# Nanobody substitutions against a DUF3471 domain-containing protein from Spirosomataceae

Target sequence: MKALFLSALLMYTSAAVSPVSAHNTPNQASAFITADDKELQQYAGTYTFTENGTFQKLTITVEKGELYGQVDSNESYKLVKQSEPDSYKSTSTYGSVYTFTRDPNTKAVTGFRMKIMDYNLEGKKDKQ

Starting nanobody, numbered sequentially rather than by an antibody scheme: EVQLVESGGGLVQAGGSLRLSCVASGITINSNDLAWYRQPPGNERDWVATIYYSLTFYADSVKGRFTVSRDNAKNTLYLQMNSLEPEDTATYYCWDQNAKIWGQGTLVTVSS

All structures and binding effects described here were computed, and none was measured.

## Round 1: F57→V

The binder's F57, in CDR2, packed against target Y94, I116, M117 and Y119. It was changed to valine, and the predicted outcome for binding was a steep decline.

The variant had no reliable pose. Valine is short and branches next to the backbone, so it probably could not reach across this hydrophobic patch. The starting design remained the current lead.

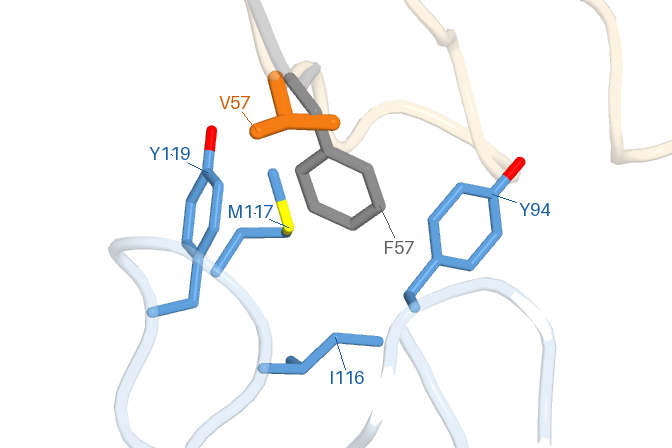
F57→V overlaid on the earlier pose near target Y94, I116, M117 and Y119, with the old side chain gray, the new one orange and target residues blue. Each close-up shows one of several predicted models, with close polar atoms joined by dashes; only those that persist from model to model count as bonds in the text.

## Round 2: S54→K and T56→L

In CDR2, binder S54 hydrogen-bonded to target T54, while binder T56 made both a backbone hydrogen bond and a further one to target Y119. In the S54→K, T56→L variant, the modelled bond with the target was stronger than in the current lead.

K54 rested against target T54, and L56 kept only the backbone bond. The pose shifted, adding hydrogen bonds from binder T50 to target Y94 and from binder Y53 to target D72. That reseating may explain the gain, though neither substitution could be credited alone. Both were carried forward.

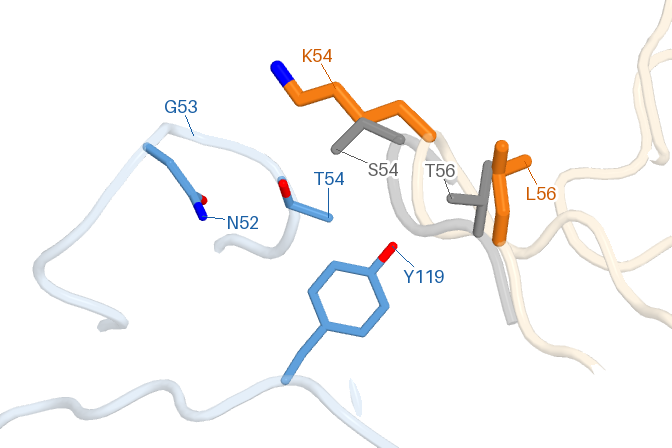
S54→K and T56→L beside target N52, G53, T54 and Y119.

## Round 3: D33→R and L55→N

Binder D33, in CDR1, hydrogen-bonded to target Y94 and lay against it; binder L55, in CDR2, touched target T54, F55 and Y119. The predicted affinity of the D33→R, L55→N variant sank far below that of the current lead.

No dependable pose emerged. Arginine replaced a small hydrogen-bond acceptor with a long cation, and asparagine put a polar amide beside aromatic rings. Either could have been responsible, and both were dropped.

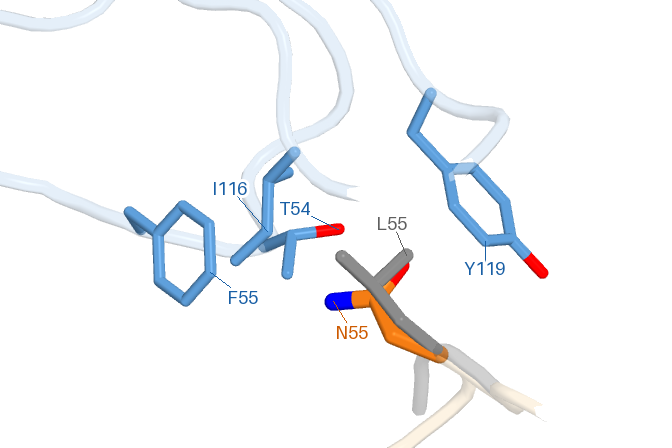
L55→N overlaid on the earlier pose near target T54, F55, I116 and Y119.

## Round 4: Y52→I, L55→F and L56→I

Binder Y52, in CDR2, sat against target F55, Y94 and I116 and hydrogen-bonded to N74. Binder L55 touched target T54, F55 and Y119, and the backbone of binder L56 bonded to Y119. With Y52→I, L55→F and L56→I, predicted binding declined sharply.

The complex could not be placed with confidence. All the new side chains were hydrophobic, suggesting that shape mattered as well as greasiness. The current lead stood.

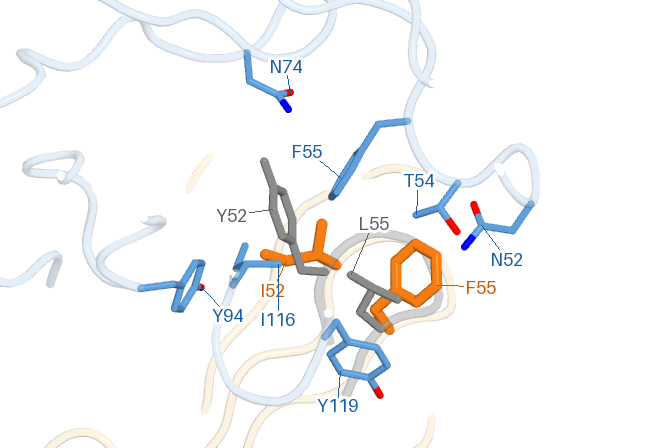
L55→F and Y52→I overlaid on the earlier pose near target F55, N74, Y94, I116 and Y119.

## Round 5: T50→S, Y52→F and F57→Y

Binder T50, in CDR2, touched and hydrogen-bonded to target Y94. Binder Y52 and F57 shared target Y94 and I116, with Y52 also bonding to N74. In the T50→S, Y52→F, F57→Y variant, the computed bond with the target was much weaker than in the current lead.

S50 and Y57 kept their predecessors' contacts, F52 merely rested on target N74, and binder Y53 gained packing against target D72. Such modest differences did not explain so large a loss. The variant was set aside.

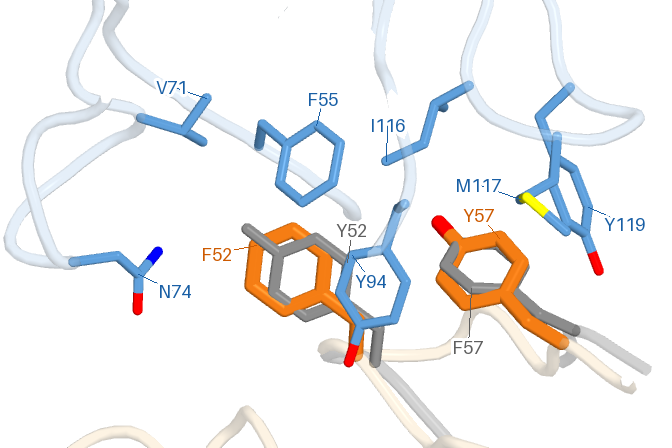
Y52→F and F57→Y among target F55, N74, Y94, I116, M117 and Y119.

## Round 6: F57→L

Binder F57 still covered target Y94, I116, M117 and Y119. The F57→L variant's predicted affinity rose above that of the current lead.

L57 reached the same residues, and the pose shifted so that the binder's framework W47 met target T93. Leucine extends farther than valine and is less bulky than phenylalanine, so it plausibly covered the patch while letting the binder settle. This variant became the current lead.

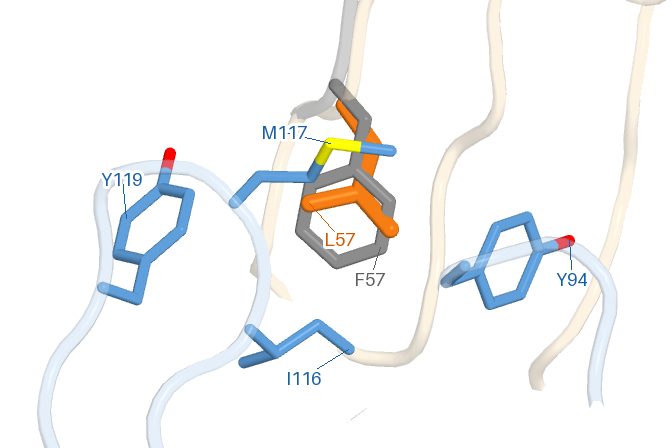
F57→L against target Y94, I116, M117 and Y119.

## Round 7: Q97→N

Binder Q97, in CDR3, hydrogen-bonded to target E75 and Y77. It was shortened to asparagine, and the predicted outcome was a large decline in binding.

N97 bonded to target N74 instead, and the binder moved. Its R45, Y52 and Y53 picked up target M1, D72 and G53 respectively, but its D33 and Y52 lost their hold on target Y94. In this background, the shorter amide seemed to favor a pose that gave up central contacts. Q97 was kept.

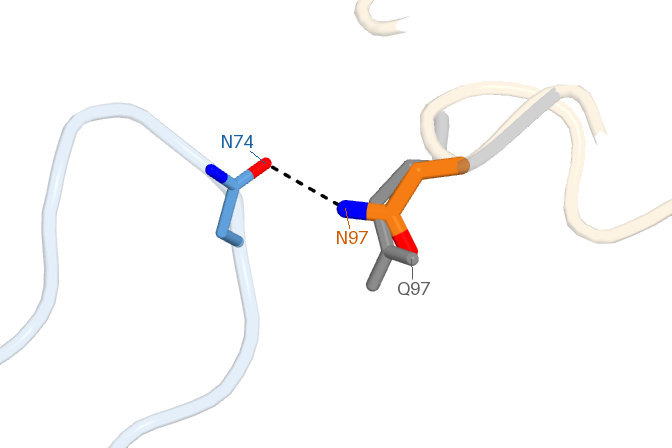
Q97→N near target N74, with the old binder overlaid on the new pose.

## Round 8: K54→S, L57→F and Q97→N

Binder K54 by now only grazed target G53 and T54. Binder L57 lay on the patch around target Y94, and binder Q97 bonded to target E75 and Y77. In the K54→S, L57→F, Q97→N variant, the predicted bond with the target was far weaker than in the current lead.

S54 hydrogen-bonded to target T54 and F57 covered the usual patch. N97 bonded to target T93, which binder W47 no longer touched. The restored serine bond apparently could not offset the other changes, and nothing was retained.

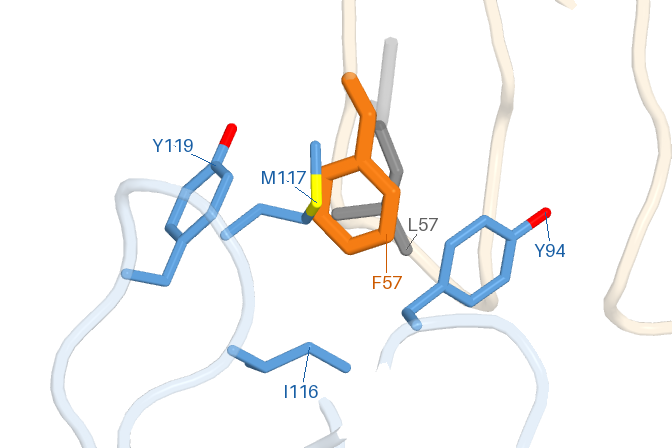
L57→F against target Y94, I116, M117 and Y119.

## Round 9: Y52→E, L56→V and L57→W

Binder Y52 contacted target F55, Y94 and I116, binder L56 made the backbone bond to target Y119, and binder L57 adjoined Y94, I116, M117 and Y119. The Y52→E, L56→V, L57→W variant's computed affinity fell well below that of the current lead.

No trustworthy pose was found. Glutamate may have buried a charge among nonpolar groups, and tryptophan may have crowded the patch, but the effects were inseparable. The current lead was unchanged.

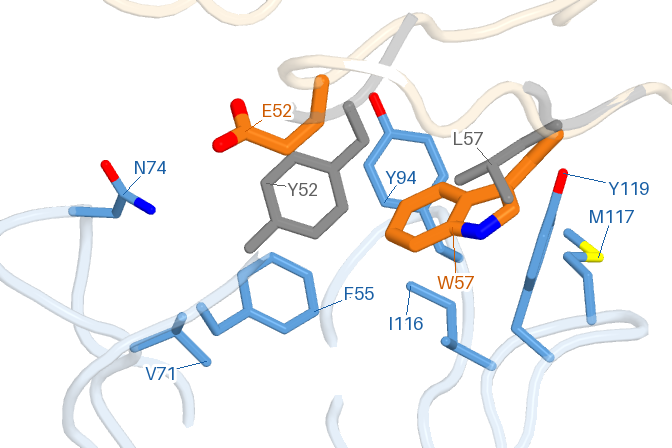
L57→W and Y52→E overlaid on the earlier pose near target F55, Y94, I116, M117 and Y119.

## Round 10: L56→T and Q97→N

Binder L56 held target Y119 through its backbone, and binder Q97 reached target E75 and Y77. L56→T and Q97→N were introduced together, and predicted binding dropped severely.

The pose was too uncertain to interpret. Q97→N had already been costly alone, so the result said little about threonine at 56. Neither was kept.

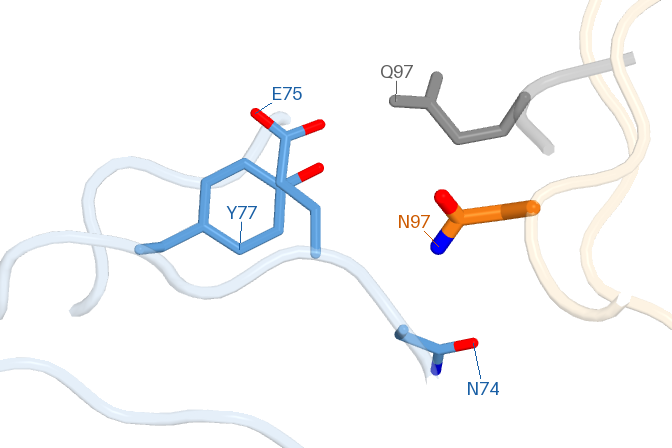
Q97→N near target N74, E75 and Y77.

## Round 11: Y52→F, K54→P and L57→I

Binder Y52 and L57 both leaned on target Y94 and I116, while binder K54 brushed target G53 and T54. In the Y52→F, K54→P, L57→I variant, the modelled bond with the target was much weaker than in the current lead.

No convincing complex formed. Proline could have distorted the CDR2 turn, and isoleucine shares valine's branching near the backbone, which may fit poorly at 57. The variant was discarded.

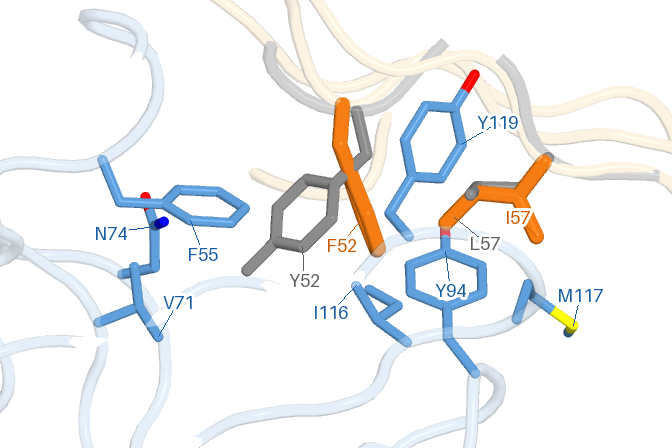
Y52→F and L57→I overlaid on the earlier pose near target F55, Y94, I116, M117 and Y119.

## Round 12: T50→V, K54→T and Q97→R

Binder T50 hydrogen-bonded to target Y94, binder K54 skimmed target G53 and T54, and binder Q97 bonded to target E75 and Y77. The T50→V, K54→T, Q97→R variant's predicted affinity sank far below that of the current lead.

V50, lacking a hydroxyl, only pressed against Y94. The binder's new T54 bonded to the target's T54, and R97 to target T93. Binder W47 left T93, binder Y53 lost its bond to target D72, and binder K100 lost its salt bridge to target E75. These scattered losses probably outweighed the new bonds, and the current lead stayed.

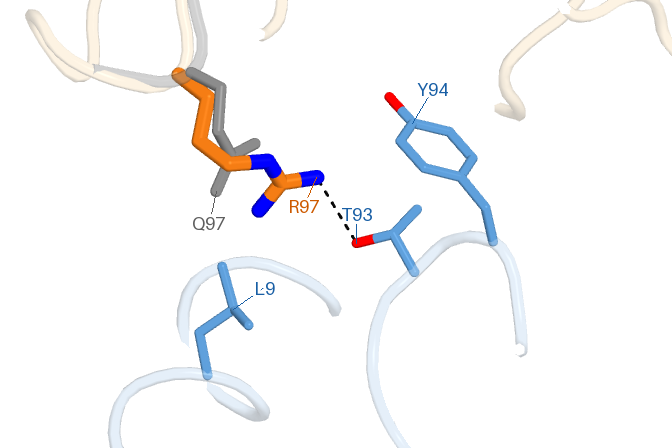
Q97→R near target L9, T93 and Y94, with the old binder overlaid on the new pose.

## Round 13: L55→F

Binder L55 nestled against target T54, F55 and Y119. It was changed to phenylalanine, and the predicted outcome for binding was a large decline.

The ring kept those contacts and also reached target L121, while binder Y53 lost its hydrogen bond to target D72. The extra bulk may have displaced the neighboring loop, though the contacts hardly accounted for the size of the loss. Leucine was retained.

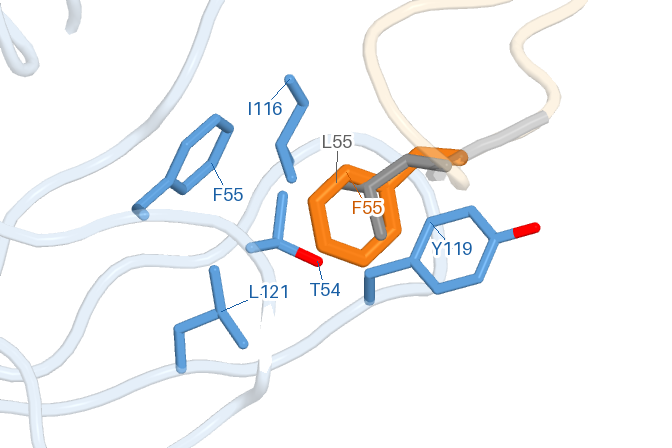
L55→F among target T54, F55, I116, Y119 and L121.

## Round 14: D33→N, Y52→D and L55→D

Binder D33 bonded to target Y94, binder Y52 touched target F55, Y94 and I116, and binder L55 touched target T54, F55 and Y119. In the D33→N, Y52→D, L55→D variant, the computed bond with the target was far weaker than in the current lead.

No credible pose remained. Aspartates at 52 and 55 would have to shed water against a largely nonpolar surface, a likely penalty that obscured any effect of D33→N. All were dropped.

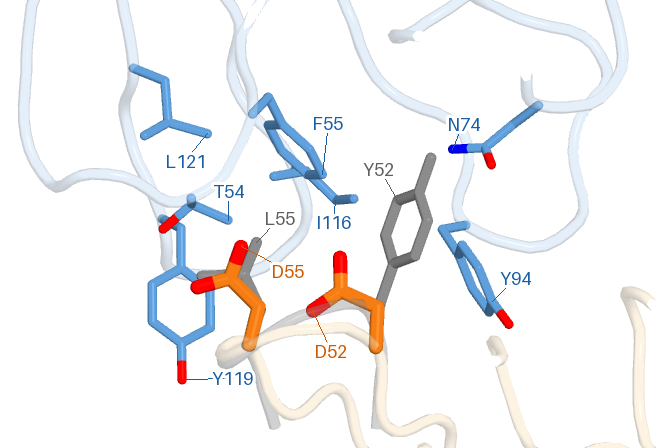
L55→D and Y52→D overlaid on the earlier pose near target T54, F55, Y94, I116 and Y119.

## Round 15: L56→G and Y58→G

Binder L56 bonded to target Y119 through its backbone, and binder Y58, in CDR2, only lightly met target M117. The L56→G, Y58→G variant's predicted affinity fell far below that of the current lead.

Its placement was unreliable. Although neither side chain had contributed much direct contact, glycines may have loosened the segment that presented binder L55 and L57. The current lead held.

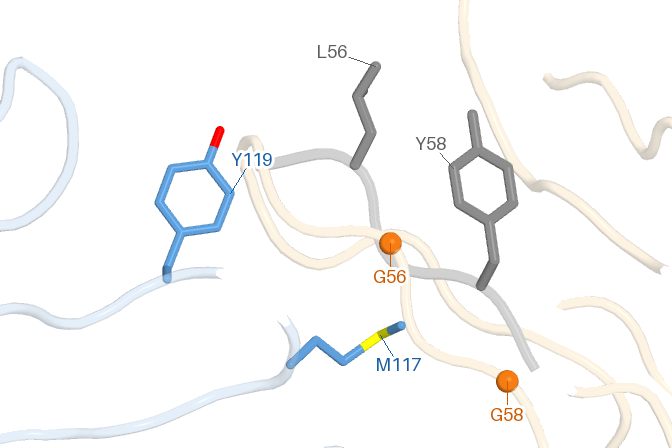
L56→G and Y58→G beside target M117 and Y119.

## Round 16: K100→Y

Binder K100, in CDR3, formed a salt bridge with target E75. It was changed to tyrosine, and predicted binding declined.

Y100 scarcely reached E75. Losing the charge pair was the likely cause, so lysine was kept.

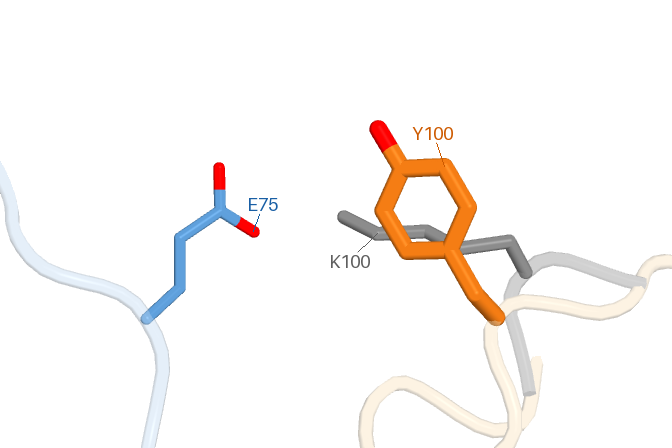
K100→Y beside target E75.

## Round 17: L55→M, L57→F and K100→Y

Binder L55 and L57 flanked target Y119, and binder K100 paired with target E75. In the L55→M, L57→F, K100→Y variant, the predicted bond with the target was much weaker than in the current lead.

M55 traded target T54 for I116, F57 covered the usual patch, and Y100 made no lasting contact. Binder W47 left target T93, and binder Y53 and Q97 lost their bonds to target D72 and E75 respectively. The loss exceeded that of K100→Y alone, suggesting an added cost from CDR2. The variant was not adopted.

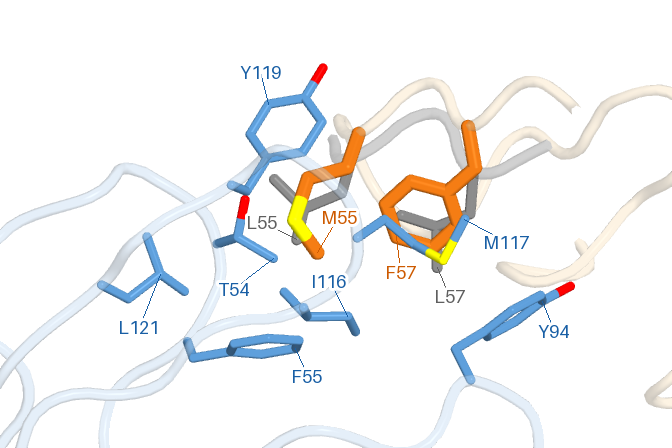
L57→F and L55→M among target T54, F55, Y94, I116, M117 and Y119.

## Round 18: L57→F and Q97→N

Binder L57 lay on target Y94, I116, M117 and Y119, and binder Q97 bonded to target E75 and Y77. The L57→F, Q97→N variant's computed affinity slipped below that of the current lead.

F57 kept the patch, but N97 only grazed target T93, and binder W47 lost both T93 and Y94, which probably contributed. The decline was milder than in round 8, which differed only by K54→S, hinting that lysine was preferable there. The current lead remained.

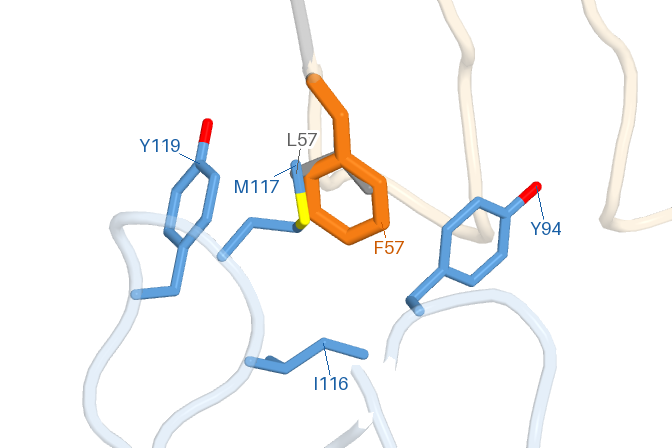
L57→F near target Y94, I116, M117 and Y119, with the old binder overlaid on the new pose.

## Round 19: I29→S, Y53→F and Q97→N

Binder I29, in CDR1, had no persistent target contact. Binder Y53 touched target T54, F55 and D72 and hydrogen-bonded to D72 and N74, while binder Q97 bonded to target E75 and Y77. With I29→S, Y53→F and Q97→N, predicted binding improved.

S29 likewise stayed clear of the target. F53 gave up the hydroxyl bonds and lay against target F55, V71, D72 and N74. N97 bonded to target Y77, and binder N32 gained a bond to target N74. The plain ring may have seated better near V71, but no substitution could be credited alone. Since Q97→N had been costly by itself, its effect apparently depended on its companions. All three were carried forward.

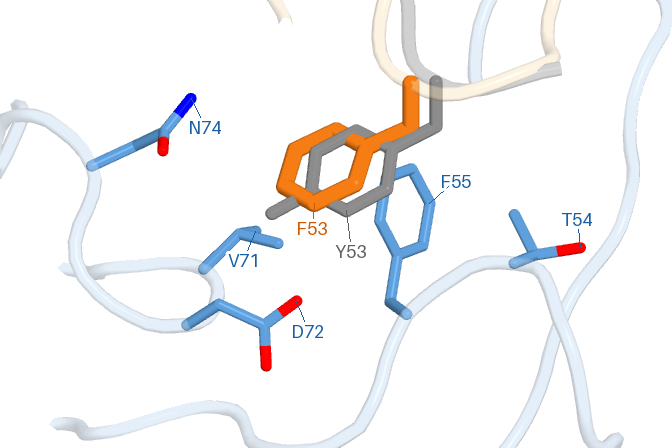
Y53→F among target T54, F55, V71, D72 and N74.

## The final design and what the target favors

The round 19 variant was the best overall. It carried I29→S, Y53→F, S54→K, T56→L, F57→L and Q97→N, had a confidently modelled interface, and was predicted to bind far better than the starting design.

Final sequence: EVQLVESGGGLVQAGGSLRLSCVASGITSNSNDLAWYRQPPGNERDWVATIYFKLLLYADSVKGRFTVSRDNAKNTLYLQMNSLEPEDTATYYCWDNNAKIWGQGTLVTVSS

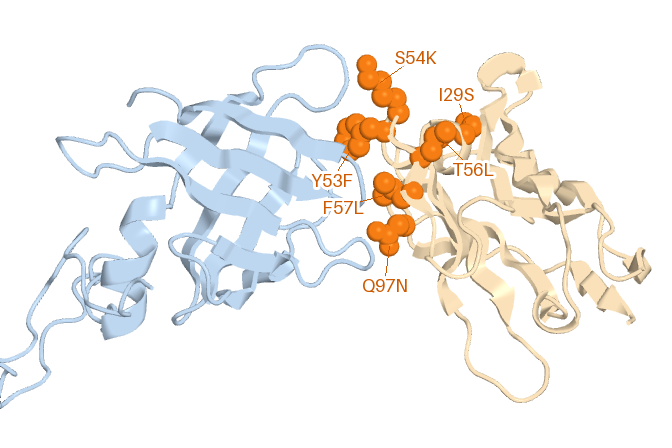
The final complex, with the target pale blue, the binder pale orange and side chains differing from the start as orange spheres.

The predictions favored a closely fitted hydrophobic CDR2 over target F55, Y94, I116, M117 and Y119. That meant aromatic rings at binder 52 and 53 and leucines at 55 and 57, with the backbone at 56 bonding to target Y119. Binder D33 and T50 offered small hydrogen-bonding side chains to target Y94, and binder W47 covered target T93, Y94 and M117.

Around this core, the favored design used polar partners: binder N32 for target N74, K54 for the backbone of target G53, N97 for target Y77, and lysines at 63 and 100 for target D118 and E75. Of the lysine salt bridges, only that of K100 was tested.

Single substitutions argued against valine or phenylalanine at binder 57, phenylalanine at 55, tyrosine at 100, and shortening Q97 without accompanying changes. Combined substitutions more tentatively disfavored acids at 52 and 55, replacing D33, and proline or glycine in CDR2. Throughout, the predictions favored side chains that fitted the surface over those that simply touched more of it.